# Tuning a minibinder against a cyclic nucleotide-binding domain protein

The target is a cyclic nucleotide-binding domain-containing protein from Actinomycetota, and the sequence used here may represent just one domain.

Target sequence: MQHSELLARSELFRGLDPPALRQVEEAARAVSLQRNDVVFAQDDRAEELFVVRSGRIAIAQRSSDGRQTMVALMEREDLFGDMPLFDGRPRSAEARALERSQLVGVPYEPIRAVLAQRPELLWSVVSMLEAPARAGGRGRRVRPPRHPGGAGRPGRCVA

The starting binder, 87 residues long: MDEFEKKQVKELKEIIKHFKKLLKKEDNPEDILQIYKNLKRLLRFFYYMLERHPNPDQDVLDYIEKLIDIVDKKADDLKKMIDKGGE

The site is mostly helical. It combines the target's greasy F86, L115, A116, P119, L122, W123, V125, V126 and L129 with charged residues such as D87, R112, E120 and E130. The binder meets it with its first and second helices.

Every structure and binding outcome here is a computer prediction, not a measurement. Each candidate is built from the current lead and compared with it, beginning with the starting binder.

## 1. Positions 8 and 49

The binder's Q8 hydrogen-bonds to the backbone of the target's A116 and rests against P119, while its M49 touches A116. How would you rate Q to V at position 8 together with M to F at position 49?

Very harmful to predicted binding, so the lead stands. F49 reaches the target's R112, L115, A116 and L122, but V8 keeps only P119. Elsewhere, the binder's L42 and F45 gain contacts while N38 and R44 lose some. The missing hydrogen bond or the bulky ring could be responsible; the pair cannot tell us which.

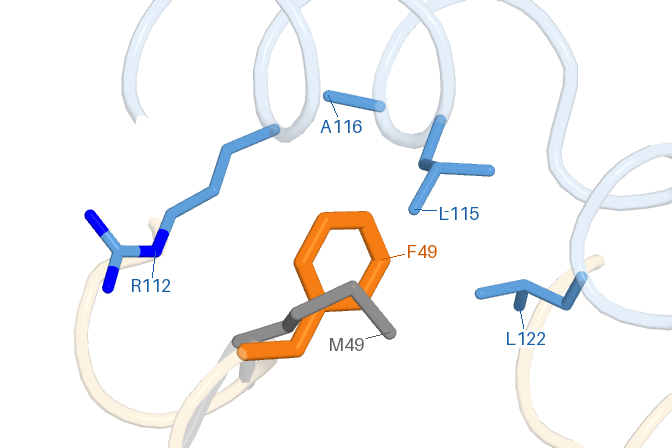
M to F at position 49 near the target's R112, L115, A116 and L122, with the old binder laid onto the new pose, the old side chain gray, the new one orange and target residues blue. Dashes in these pictures mark polar contacts in a single prediction; a bond that most other predictions lack is treated as absent in the text.

## 2. Position 19

The binder's F19 lies against the target's V126. Does F to K at position 19 compromise binding?

Yes, severely, according to the prediction, and the change is dropped. The binder can no longer be placed reliably. A charged lysine is probably a poor neighbor for valine, and losing the ring may also loosen the binder's own core.

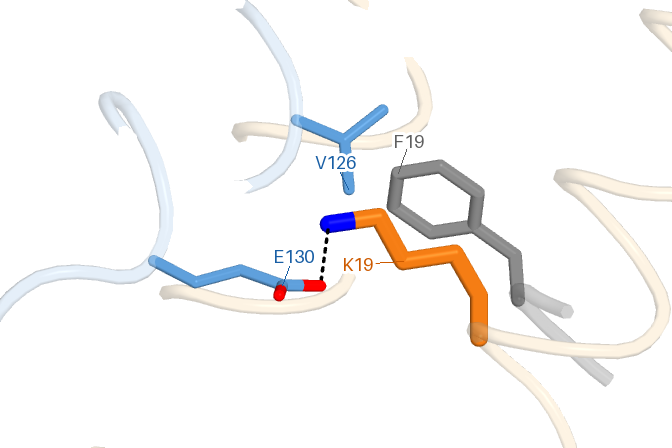
F to K at position 19, with the target's V126 and E130.

## 3. Position 7

The binder's K7 leans on the target's P119. Where does K to R at position 7 belong: stronger binder, weaker binder or no change?

Essentially no change is predicted, and the lead keeps its lysine. R7 only grazes P119. Both side chains are long and positive, and this contact seems to contribute little.

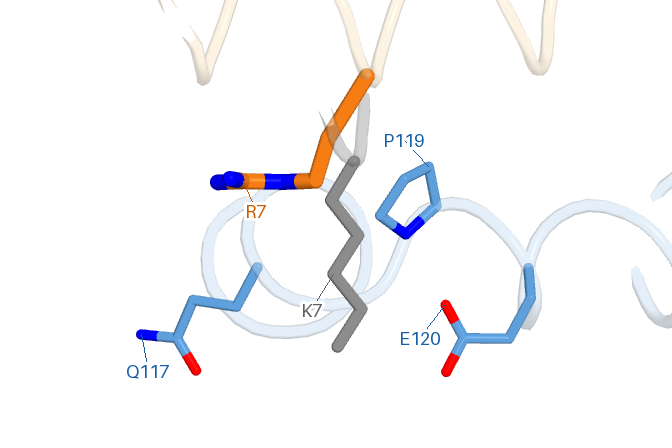
K to R at position 7, beside the target's Q117, P119 and E120.

## 4. Positions 4 and 11

The binder's F4 touches the target's A116. Its E11 lies along P119 and E120 and hydrogen-bonds to W123. Do F to Y at position 4 and E to R at position 11 push affinity up or down?

Far down, in the prediction, and neither is kept. No dependable complex emerges. One change adds a hydroxyl near a nonpolar contact, and the other reverses a charge and adds length. Either might disturb the fit.

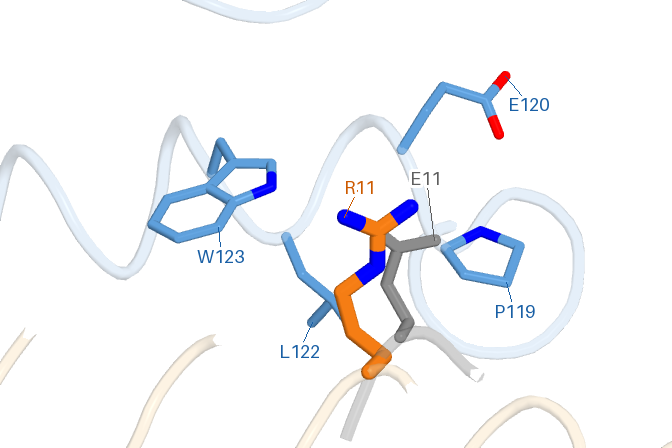
E to R at position 11, among the target's P119, E120, L122 and W123.

## 5. Positions 45 and 52

The binder's F45 nestles among the target's F86, R112, L115 and L122, with a hydrogen bond between its backbone and that of F86. Its R52 has no lasting partner on the target. Up, down or flat: where does binding go after F to G at position 45 and R to K at position 52?

Predicted binding goes sharply down, with no trustworthy placement, and the lead stands. Glycine is the likelier cause, since it removes a well-surrounded ring and tends to destabilize helices, but it is not tested alone.

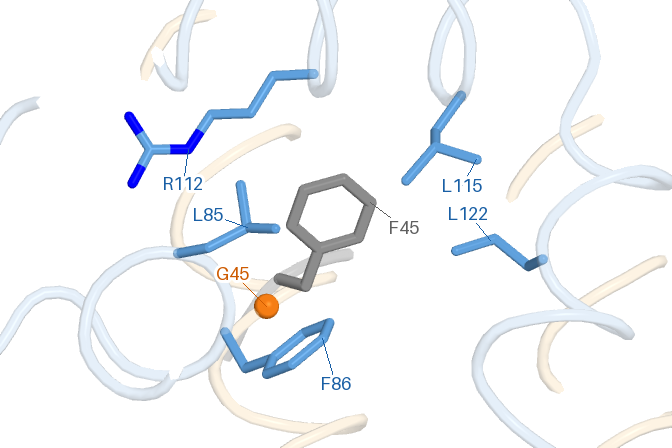
F to G at position 45, with the target's L85, F86, R112, L115 and L122.

## 6. Position 8

The binder's Q8 touches the target's P119 and hydrogen-bonds to the A116 backbone. How would you rate Q to Y at position 8?

Harmful to predicted binding, so glutamine stays. Y8 touches P119 and L122 but, like valine earlier, lacks the hydrogen bond. The binder's M49 picks up L115, while R44 loses its packing against D87 and F45 its backbone bond to F86. A well-placed amide appears to be worth more here than extra nonpolar surface.

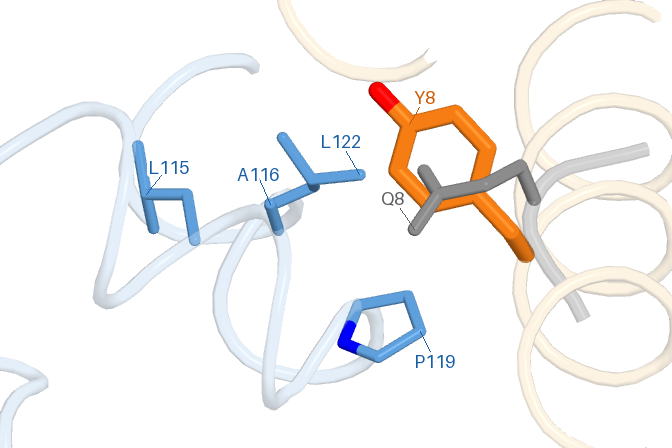
Q to Y at position 8, near the target's L115, A116, P119 and L122.

## 7. Positions 8 and 49

The binder's Q8 and M49 both meet the target's A116, and Q8 also touches P119. Do Q to R at position 8 and M to R at position 49 compromise binding?

Yes, predicted binding suffers badly, and both are discarded. The binder's position becomes uncertain. Large positive side chains plausibly clash with a mostly nonpolar patch bordered by the target's own arginines, though the blame cannot be divided.

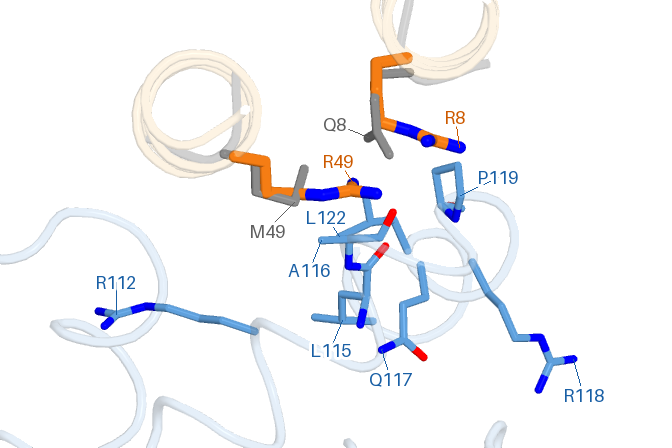
M to R at position 49 and Q to R at position 8, laid onto the earlier design's pose near the target's R112, L115, A116, P119 and L122.

## 8. Position 42

The binder's L42 sits against the target's L129. Does L to T at position 42 give a stronger binder, a weaker binder or no change?

A much weaker binder is predicted, with no convincing docked arrangement, so leucine stays. Threonine is shorter, more polar and less suited to a helix. It probably cannot replace the snug fit of leucine against leucine.

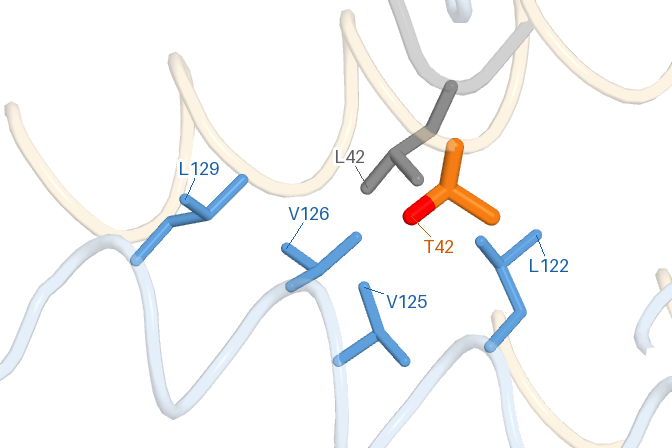
L to T at position 42, with the target's L122, V125, V126 and L129.

## 9. Position 45

The ring of the binder's F45 contacts the target's F86, R112, L115 and L122. In your opinion, does F to E at position 45 push affinity up or down?

Steeply down, as modelled, and the lead is unchanged. The complex cannot be predicted with any assurance. Glutamate might pair with R112, but burying a charge among greasy residues likely costs far more. This single change shows that position 45 matters in its own right.

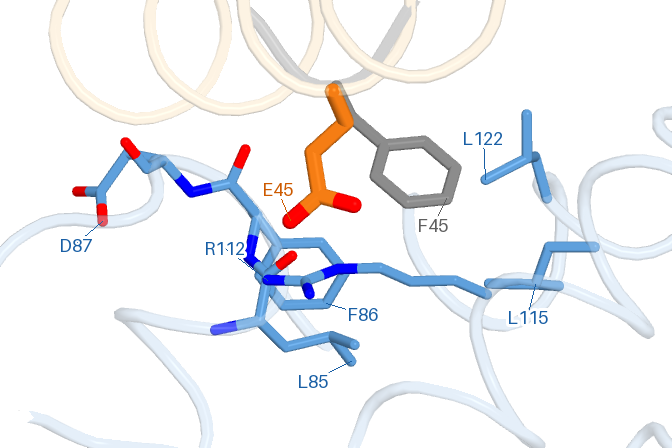
F to E at position 45, laid onto the earlier design's pose among the target's F86, D87, R112, L115 and L122.

## 10. Position 11

The binder's E11 touches the target's P119 and E120 and hydrogen-bonds to W123. Is binding up, down or flat after E to V at position 11?

About flat, by prediction, so glutamate stays. V11 retains only the P119 contact. The bond to W123 seems dispensable, or its loss may be offset by removing a negative charge next to E120.

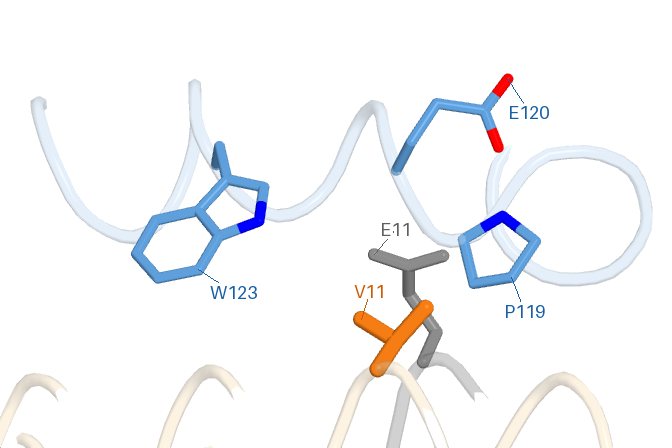
E to V at position 11, beside the target's P119, E120 and W123.

## 11. Position 48

The binder's Y48 rests on the target's R112 and hydrogen-bonds to it. How would you rate Y to H at position 48?

Most likely neutral for predicted binding, and the change is not adopted. H48 makes no persistent contact with the target, which suggests that the link to R112 adds little.

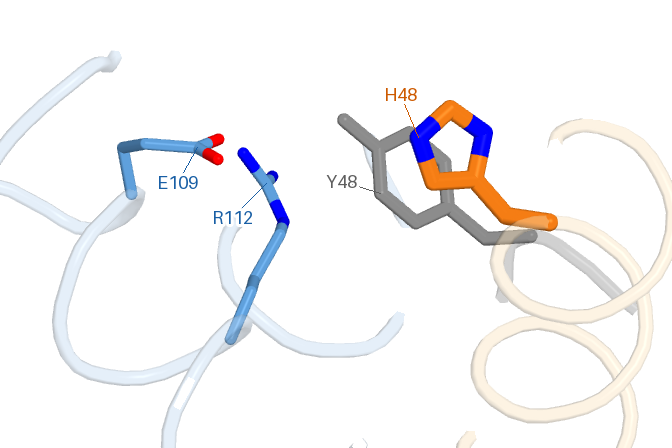
Y to H at position 48, with the target's E109 and R112.

## 12. Position 45

The binder's F45 touches the target's F86, R112, L115 and L122 and shares a backbone hydrogen bond with F86. Does F to Y at position 45 compromise binding?

It doesn't; predicted binding strengthens, and this candidate becomes the current lead. Y45 contacts just F86 and L122. The binder's K7 gains a hydrogen bond to the target's Q117 backbone, and I15 reaches L122. Meanwhile Y48 loses its bond to R112, and M49 leaves A116.

Unlike glycine and glutamate, tyrosine preserves the aromatic ring, and the binder may settle slightly differently around it. The contacts alone do not explain the gain.

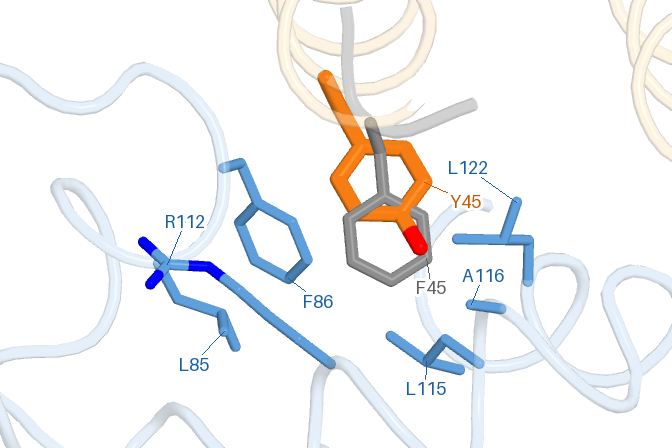
F to Y at position 45, among the target's F86, R112, L115, A116 and L122.

## 13. Positions 15 and 48

In the current lead, I15 fits against the target's L122, W123 and V126, and Y48 touches D87. Do I to A at position 15 and Y to W at position 48 make a stronger binder, a weaker binder or no change?

A far weaker binder is expected, and both are dropped. No reliable binding mode appears. Alanine probably leaves a gap in the nonpolar contact. Position 48 tolerated histidine earlier, but the larger tryptophan could also contribute.

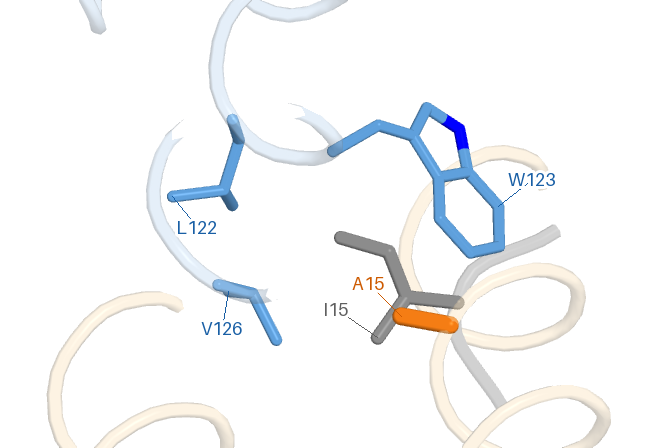
I to A at position 15, facing the target's L122, W123 and V126.

## 14. Positions 30 and 34

The binder's E30 has no regular contact with the target, and its Q34 only brushes the target's R156. Do E to D at position 30 and Q to D at position 34 push affinity up or down?

Well down, in the prediction, which finds no secure placement. The lead stands. Such sparse contacts do not explain the drop. Aspartate forms helices poorly, so the pair may unsettle the binder's second helix.

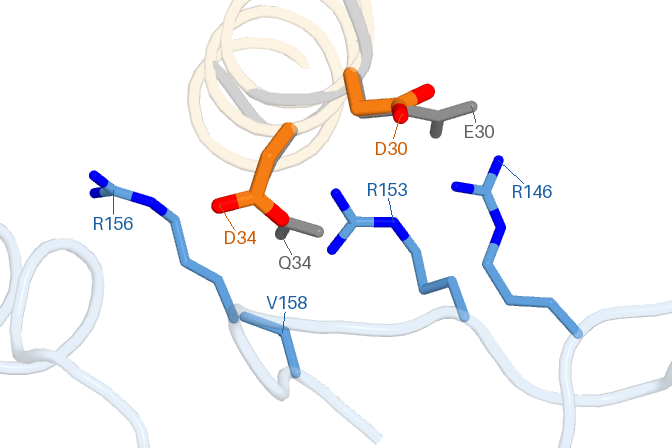
Q to D at position 34 and E to D at position 30, laid onto the earlier design's pose with the target's R146, R153, R156 and V158.

## 15. Positions 7 and 41

In the current lead, K7 touches the target's P119 and hydrogen-bonds to the Q117 backbone, while R41 lies against M83. Up, down or flat: what follows K to R at position 7 and R to L at position 41?

Predicted binding goes up, and both changes are carried forward. R7 only skims P119, while L41 tucks against the target's F86, D87 and L129. Leucine plausibly suits this largely greasy spot better than a charged side chain. It is the likelier source of the gain, because K to R alone was neutral, although on the earlier lead.

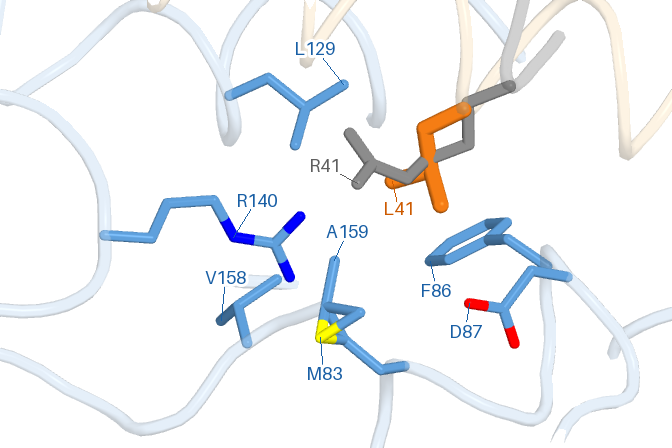
R to L at position 41, with target residues including M83, F86, D87 and L129.

## What this target wants

The best design overall carries F to Y at position 45, K to R at position 7 and R to L at position 41. It is predicted to bind far better than the starting binder, with a confidently modelled interface.

Final sequence: MDEFEKRQVKELKEIIKHFKKLLKKEDNPEDILQIYKNLKLLLRYFYYMLERHPNPDQDVLDYIEKLIDIVDKKADDLKKMIDKGGE

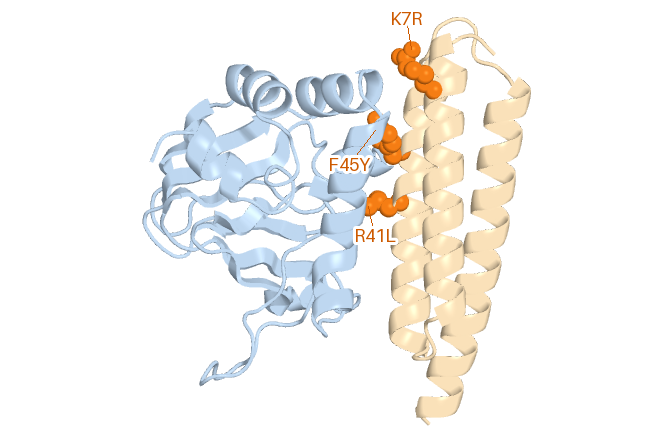
The whole final complex, with the target pale blue, the binder pale orange and the side chains that differ from the start as orange spheres.

The predictions favor a nonpolar center on the binder's second helix. That means an aromatic ring at position 45, preferably tyrosine, against the target's F86 and L122, and leucines at 41 and 42 against L129. On the first helix, they favor glutamine at 8 to bond with the A116 backbone, and probably a full-sized hydrophobic side chain at 15. Phenylalanine at 19 is far preferred to lysine, even though it is not among the final contacts.

Binder positions 7, 11 and 48 each tolerate the one substitution tried alone there. The binder's F46 against L122, and its hydrogen bonds from H18 to E130 and from N38 to the L129 backbone, persist but are untested. Its R44 and R52 end up near the target's R89 and R112, and the cost of those like charges is unknown.

Above all, the predictions argue against putting charge into the greasy center, shrinking the side chains that fill it, or trading Q8's hydrogen bond for bulk. They also disfavor paired aspartates at 30 and 34, even though those positions make little contact with the target.